Scientist: How does this starting design, an 85-residue minibinder, sit on its target, a BadM/Rrf2 family transcriptional regulator from Actinomycetes?

Target: MHITARTDYALRAVLALAAADPATVTASALAAGEGMPLSFLKTILGELRGADLIVTQRGPERGYRLTRPATDISVGEVIRTVDGSLTDIRGEPAANASYEGTATHLRQVWMAADTAVQNIVDQVTLADVVTGNLPPHVRDLTG

Starting design: ELRALVMVYDDGTGEVAALIDPNDDVDFPIPLTVDVDGDTATLTLNGRIAATVDLSEIEPTGDNDDVDDEDDPEYTTYEIPLTIQ

The two are predicted to dock like this:
């Protein structure tokens, strides 16, 4: 699994919004709080807004907030929004890998690994990360 | 190859949002600047020209055109490969 810098910062942004909810957070405050240039953050916010994960609020309380409760948005959903694929084999999804001869079954190994990753990140909500109440199977792998 | 993520605003100014390495990683602060003059973007790294491109001849990588917010200036993004190491 390869998490790009863009995806890492996107996760940081939505976690900051989850922690502030129901209050909005301005782009400037997010950039300062997460230590990234405002211009880079704006490109990330644009992508997240285009995917309907965040919404802007206008007027005196301008800023960003999540479109759904933090309990309803998974880490996996955010990763797929920004990067698409969680695991690649030489730049291709595992399902597209092709092997012959003694390696003919290696594709199924990679698909199983990809499924294992999906099972972890799709079971962790933004709320779980903010509160630190991670699912037992996640804690057991790191414990 | 190194790539620059460049934002071009409706007023014709440009800004470097990131310098992206071959592993899709970024680092701050960004040692790269951009000057946009019409459709020509010139990127400079450490006082040397690192790329010059005609923005009308490359595909944008994104925009914020779906935003209906007067406080968030409209922009288009481009990824521009650099010609120096």
């Amino acid at each position: 699994m390869h998490i790009t810098a863009r995806t890492d910062y996107a996760l940081r942004a939505v976690l900051a919004l989850a922690a502030a909810d129901p209050a909005t957070v301005t782009a400037s405050a997010l950039a300062a709080g997460e230590g990234m240039p405002l211009s880079f953050l704006k490109t990330i916010l644009g992508e997240l807004r285009g995917a309907d994960l965040i919404v802007t609020q206008r007027g005196p309380e301008r800023g960003y907030r999540l479109t759904r409760p933090a309990t309803d948005i998974s880490v996996g959903e955010v990763i797929r929004t920004v990067d698409g694929s969680l695991t690649d084999i030489r730049g291709e999804p595992a399902a597209n890998a092709s092997y012959e001869g003694t390696a003919t079954h290696l594709r199924q190994v990679w698909m199983a690994a990809d499924t294992a990753v999906q099972n972890i990140v799709d079971q962790v909500t933004l709320a779980d990360v903010v509160t630190g109440n991670l699912p037992p199977h996640v804690r057991d792998l790191t414990g | 190859e190194l790539r620059a993520l460049v934002m071009v605003y409706d007023d014709g100014t440009g800004e470097v949002a990131a310098l992206i390495d071959p592993n899709d990683d970024v680092d701050f602060p960004i040692p790269l600047t951009v000057d946009v003059d019409g459709d020509t973007a010139t990127l400079t790294l450490n006082g040397r020209i690192a790329a010059t491109v005609d923005l009308s001849e490359i595909e944008p990588t994104g925009d914020n055109d779906d935003v209906d917010d007067e406080d968030d200036p409209e922009y288009t993004t481009y990824e521009i490969p650099l010609t120096i190491q």

Colleague: Every complex here is a model, so structures and binding outcomes are predicted, not measured. Binder strand residues Leu5, Met7, Glu15, Ala17 and Ala18 cover a target helix at Ser39, Phe40, Lys42 and Thr43, while binder Tyr75 hydrogen-bonds to that lysine's backbone. A binder loop carrying Asp24, Val26 and Phe28 meets the target's N-terminal region and Phe40. In another loop, binder Val67 lies against target Arg49, and binder Asp71 pairs with target Arg62.

Scientist: What do the binder edits p.Asn64Asp and p.Glu70Ile do?

Colleague: They are predicted to diminish binding. Strand residue Asn64 only grazes target Arg49, as loop residue Glu70 does target Arg58. The variant cannot be placed reliably, so the cause is unclear.

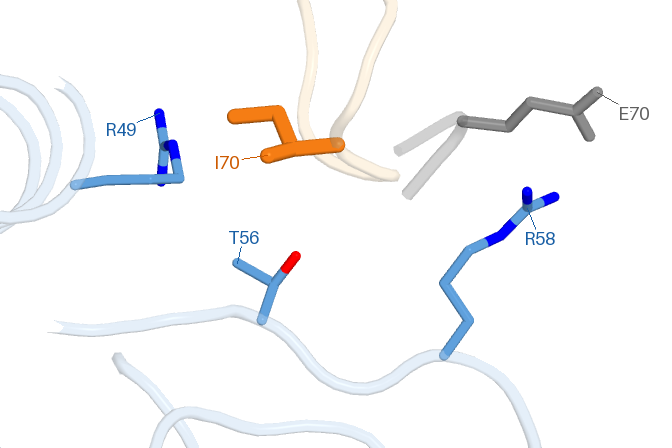
Binder edit p.Glu70Ile is overlaid on the earlier pose, with the old side chain gray, the new one orange, and target Arg49, Thr56 and Arg58 blue. In every panel, a dashed line is a polar contact in that particular model; some don't hold up in repeat predictions, and the text doesn't count them.

Scientist: And p.Asp24Leu with p.Thr77Arg?

Colleague: This step is predicted to diminish binding. Binder Asp24 rests on target Thr4 and shares a backbone hydrogen bond with target Ala5, while strand residue Thr77 brushes target Thr43. The new pose is too uncertain to interpret.

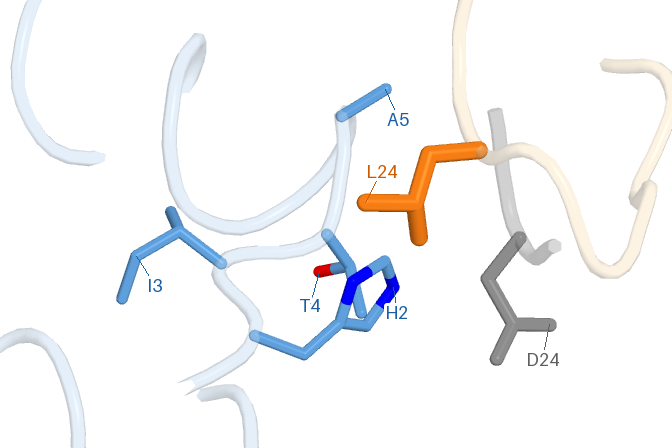
Binder edit p.Asp24Leu is overlaid near target His2, Thr4 and Ala5.

Scientist: What about p.Asp66Gln alone?

Colleague: Predicted binding diminishes. This loop aspartate has no stable target partner and the variant has no dependable pose, so contacts offer no explanation.

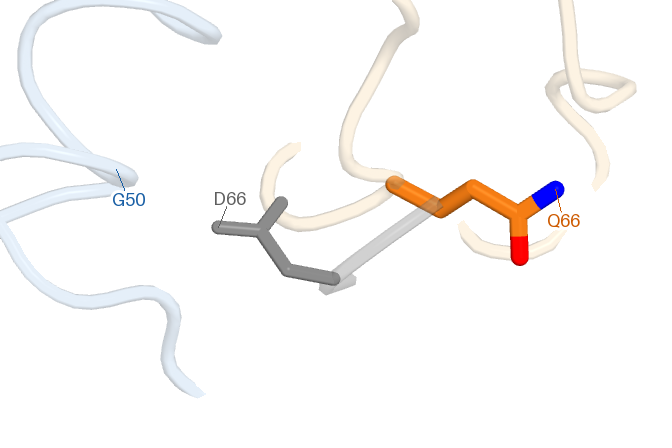
Binder edit p.Asp66Gln is overlaid near target Gly50.

Scientist: And p.Asp69Asn, in the same loop?

Colleague: It too is predicted to diminish binding. Again there is no lasting contact before and no clear placement after. Losing negative charge near an arginine-rich surface may matter, but that is an inference.

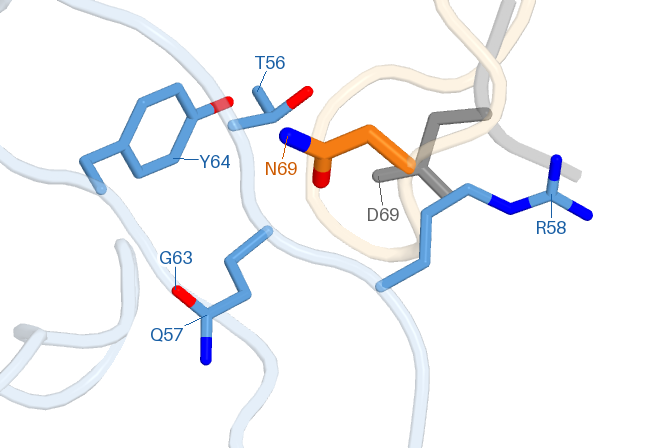
Binder edit p.Asp69Asn is overlaid near target Thr56, Arg58 and Tyr64.

Scientist: What happens with p.Gly14Ala and p.Thr61Trp, both in strands?

Colleague: They are predicted to boost binding, and this variant replaces the start as the parent sequence. Position 14 stays out of steady contact, but Trp61, unlike threonine, lays its broad ring on target Thr43 and Glu47. The pose shifts: binder Asp63 pairs with target Arg49 and binder Asp25 engages target Ala5, while binder Met7 leaves target Thr43. The ring plausibly helps, though neither edit is tested alone.

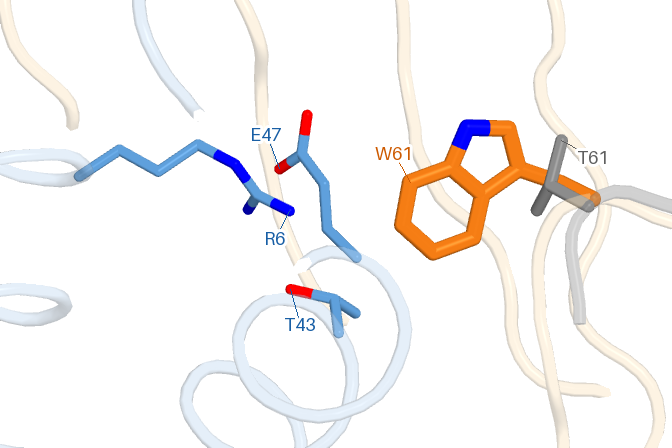
Binder edit p.Thr61Trp appears in the new pose with target Arg6, Thr43 and Glu47.

Scientist: How about p.Asp63Ser with p.Asp66Glu?

Colleague: The pair is predicted to boost binding and joins the parent sequence. Strand position 63 trades its salt bridge for a light touch on target Gly46. Binder Asp66 pairs with target Lys42 in the shifted pose, whereas Glu66 forms a salt bridge with target Arg49 and hydrogen-bonds through its backbone to target Thr56. Glutamate's extra carbon may provide the reach.

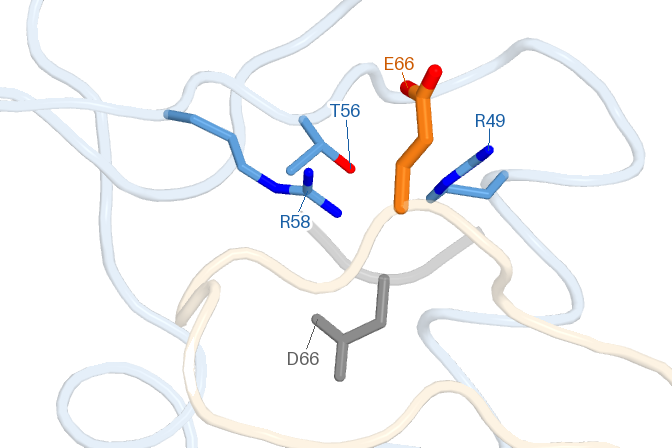
Binder edit p.Asp66Glu appears in the new pose with target Arg49, Thr56 and Arg58.

Scientist: What does p.Glu79Asp do?

Colleague: It is predicted to diminish binding. This strand glutamate forms a salt bridge with target Arg6. Aspartate keeps the charge but loses the contact, probably because it is too short.

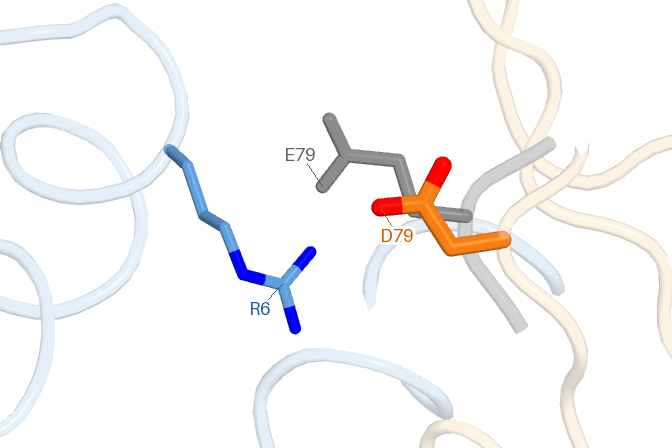
Binder edit p.Glu79Asp is shown with target Arg6.

Scientist: And p.Leu5Ile with p.Val67Met?

Colleague: Predicted binding diminishes sharply. Binder Leu5 sits against target Phe40 and Thr43, and the backbone of binder Val67 hydrogen-bonds to target Arg58. No reliable pose emerges. Both replacements remain hydrophobic, so shape may be the problem.

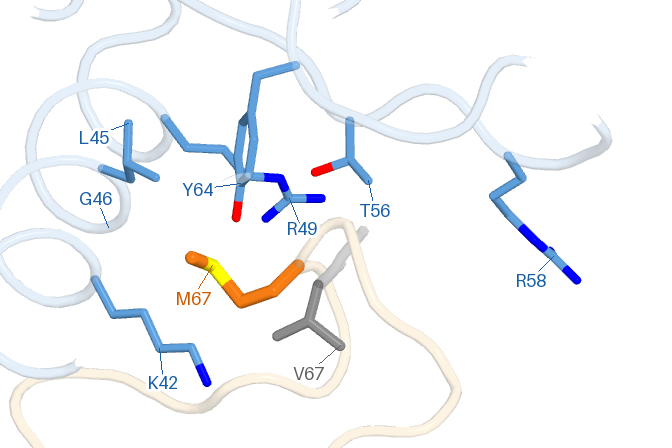
Binder edit p.Val67Met is shown with target Arg49, Thr56, Arg58 and Tyr64.

Scientist: What comes of p.Ala17Ile and p.Asp69Trp?

Colleague: They are predicted to diminish binding greatly. In the parent sequence, Ala17 touches target Ser39 and Asp69 now touches target Arg62. Added bulk could crowd either site, but the variant's placement is uncertain.

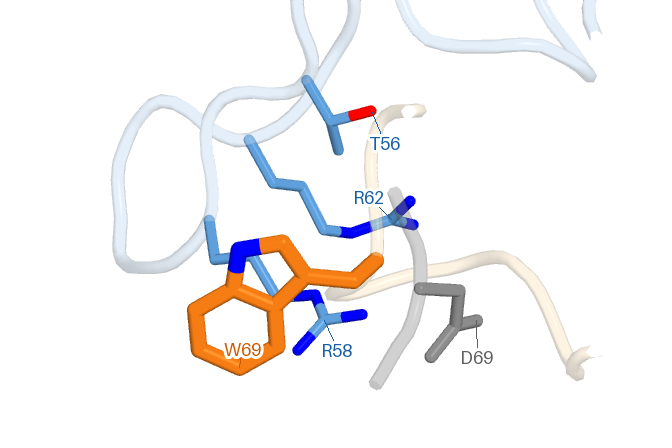
Binder edit p.Asp69Trp is overlaid near target Thr56, Arg58 and Arg62.

Scientist: What about the reversions p.Trp61Thr and p.Glu66Asp?

Colleague: These are predicted to diminish binding steeply. Threonine loses the ring's contacts with target Arg6, Thr43 and Glu47. Aspartate lets go of target Thr56 and only skims target Arg49, and the pose moves. That suggests at least one of the larger side chains is an anchor.

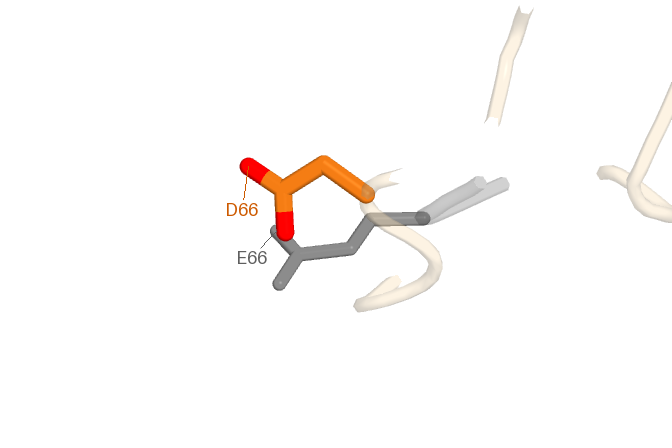
Binder edit p.Glu66Asp appears in the new pose, with no target residue close enough to draw.

Scientist: And p.Trp61Val with p.Glu66Asp?

Colleague: Predicted binding diminishes, though less severely. Valine also lacks the ring's contacts, and Asp66 again hardly reaches target Arg49. The contacts at position 61 do not explain why valine fares better than threonine.

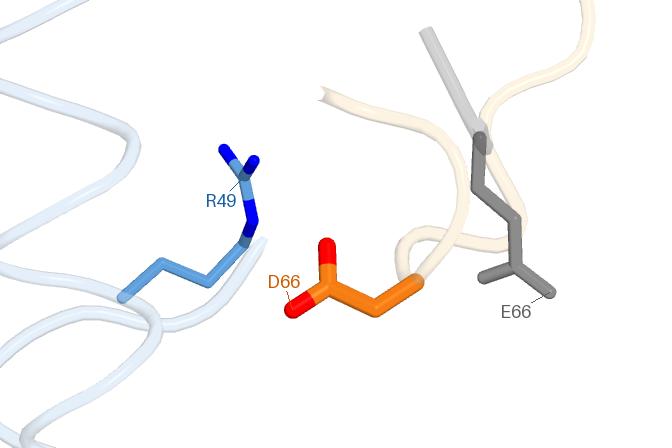
Binder edit p.Glu66Asp appears in the new pose with target Arg49.

Scientist: How do p.Asp68Glu and p.Tyr75Ala fare?

Colleague: They are predicted to diminish binding greatly. Binder loop residue Asp68 pairs with target Arg62, lies against target Gly63, and hydrogen-bonds to target Ala27 and Tyr64. Alanine at strand position 75 lacks the ring and hydroxyl that engage target Lys42. The resulting pose is unresolved.

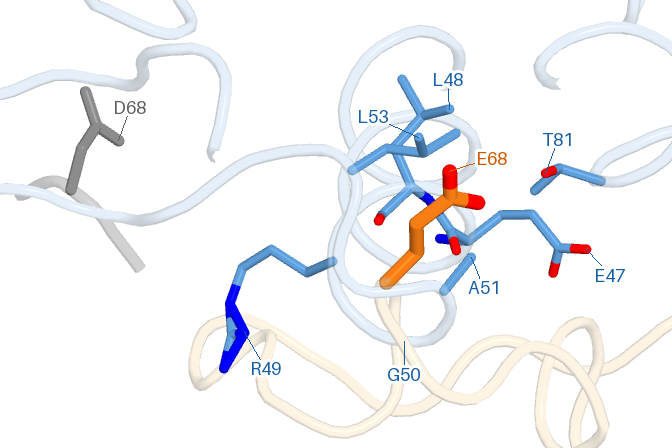
Binder edit p.Asp68Glu is overlaid near target Glu47, Arg49 and Leu53.

Scientist: What if p.Asp68Glu comes with p.Glu70Phe?

Colleague: That step is predicted to diminish binding. Binder Glu68 keeps the hydrogen bond to target Ala27 but loses the one to target Tyr64, along with the salt bridge. Binder position 70 leaves target Arg58 and merely grazes target Arg62. The shorter acid may fit position 68 better, though that edit is never isolated.

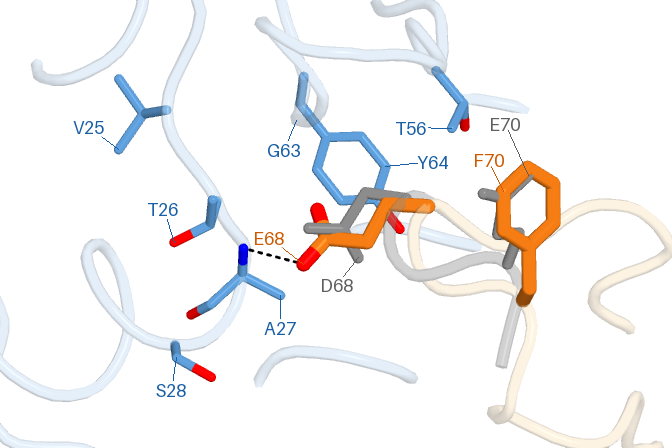
Binder edits p.Asp68Glu and p.Glu70Phe are shown with target Thr26, Ala27, Gly63 and Tyr64.

Scientist: And p.Trp61Phe with p.Glu66Ala?

Colleague: Predicted binding diminishes sharply. Phenylalanine offers target Arg6, Thr43 and Glu47 a smaller ring, and alanine cannot form a salt bridge with target Arg49. Either could matter, and there is no trustworthy pose.

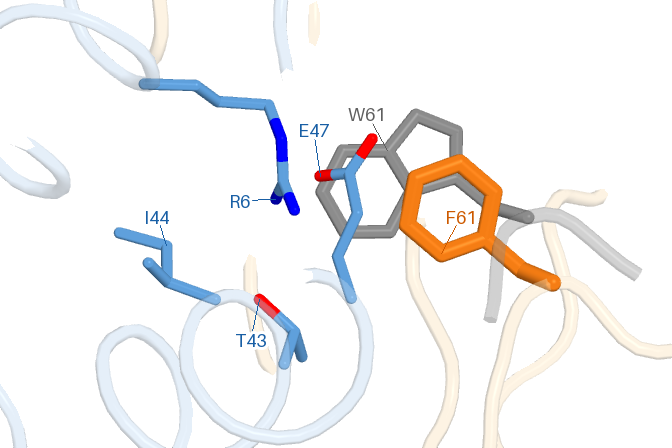
Binder edit p.Trp61Phe is shown with target Arg6, Thr43 and Glu47.

Scientist: What about p.Glu66Tyr and p.Tyr75Asp?

Colleague: They are predicted to diminish binding greatly. The binder gives up both the acid facing target Arg49 and the ring on target Lys42. Where the replacements sit is unclear.

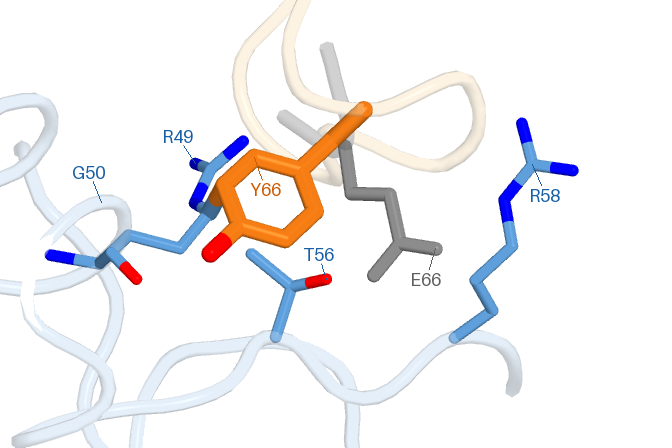
Binder edit p.Glu66Tyr is shown with target Arg49, Thr56 and Arg58.

Scientist: And p.Ala17Leu with p.Glu79Gln?

Colleague: Predicted binding diminishes steeply, with no convincing pose. Leucine, like isoleucine earlier, may be too large beside target Ser39, and glutamine lacks the charge that pairs with target Arg6.

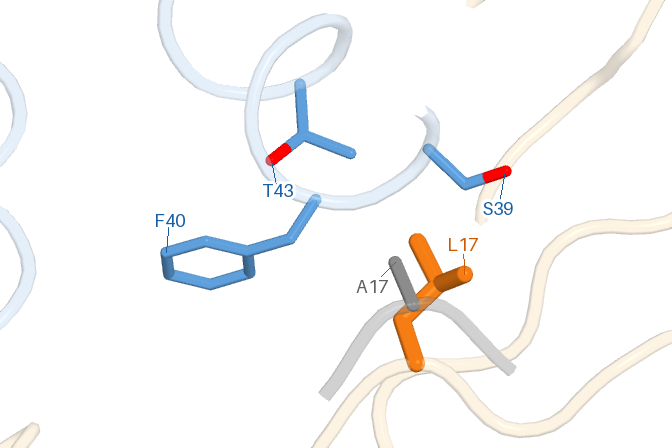
Binder edit p.Ala17Leu is shown with target Ser39, Phe40 and Thr43.

Scientist: What does p.Asn64Phe do?

Colleague: It is predicted to diminish binding. Binder Asn64 now hydrogen-bonds to target Arg49 and Tyr64. Phenylalanine rests on target Gly46 instead, and binder Glu66 loses its backbone bond to target Thr56. The new packing apparently cannot repay those polar contacts.

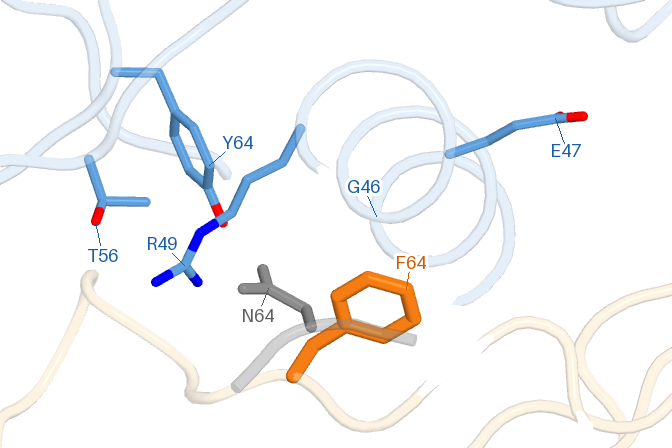
Binder edit p.Asn64Phe is shown with target Gly46, Arg49 and Tyr64.

Scientist: How about p.Met7Leu?

Colleague: This edit is predicted to boost binding and enters the parent sequence. Both side chains cover target Ser39, Lys42 and Thr43, but binder Tyr9 gains a hydrogen bond to that lysine. Being less flexible, leucine may settle against the helix more readily.

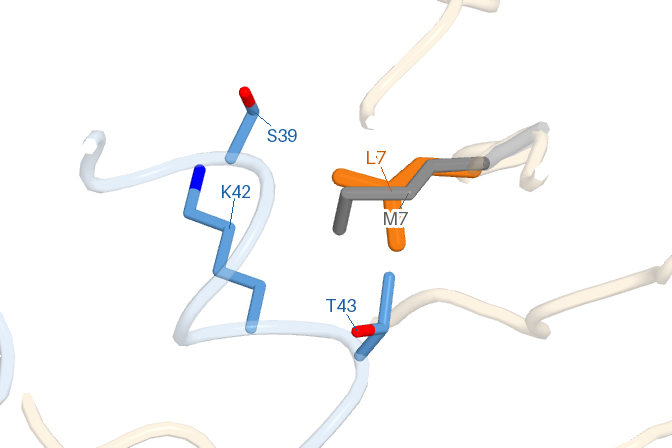
Binder edit p.Met7Leu is shown with target Ser39, Lys42 and Thr43.

Scientist: And p.Glu1Gln with p.Gly62Ala?

Colleague: Together they are predicted to boost binding, and both are kept. The binder's first residue has no steady contact either way. At strand position 62, where glycine has none, alanine meets target Gly46 and Glu47. Binder Asp69 also gains a salt bridge with target Arg62, and binder Leu5 trades target Phe40 for Arg6. The added methyl may fill a gap, but the edits' effects cannot be separated.

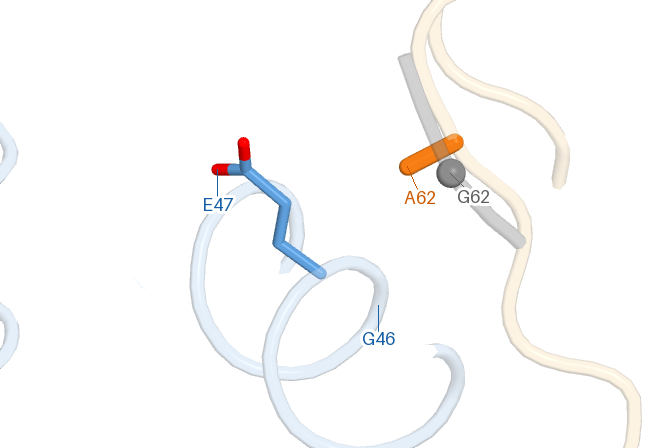
Binder edit p.Gly62Ala is shown with target Gly46 and Glu47.

Scientist: Which design is best overall?

Colleague: The one carrying p.Glu1Gln, p.Met7Leu, p.Gly14Ala, p.Thr61Trp, p.Gly62Ala, p.Asp63Ser and p.Asp66Glu. Its interface is confidently modelled, and these edits are predicted to boost binding greatly over the start.

Final design: QLRALVLVYDDGTAEVAALIDPNDDVDFPIPLTVDVDGDTATLTLNGRIAATVDLSEIEPWASNDEVDDEDDPEYTTYEIPLTIQ

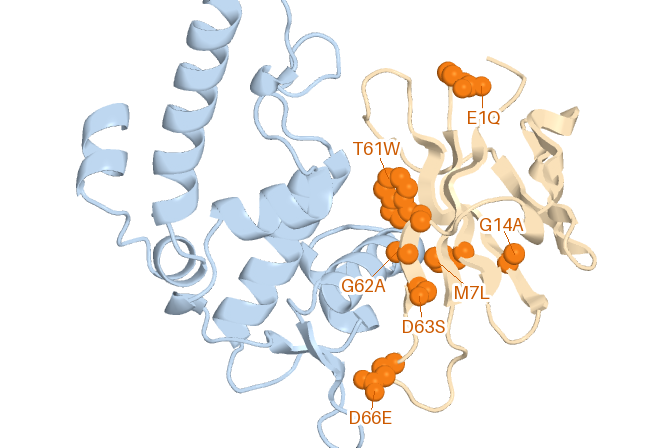
The final complex shows the target in pale blue and the binder in pale orange, with side chains that differ from the start as orange spheres.

Scientist: So what does this target want from a binder?

Colleague: Along the target helix from Ser39 to Glu47, the predictions favor closely fitted side chains: binder leucines at 5 and 7, small alanines at 17 and 62, tryptophan at 61 and tyrosine at 75. Around the target's arginines, they favor polar partners of suitable length: binder Asn64 and Glu66 for target Arg49, binder Asp68 and Asp69 for target Arg62, and binder Glu79 for target Arg6.

They disfavor bulk at binder positions 17 and 64, smaller residues at 61 and 75, and removing the loop's acids. Aspartate and glutamate do not look interchangeable here. Single edits support the choices at 7, 64 and 79 most directly, while most other preferences rest on paired edits and are less certain.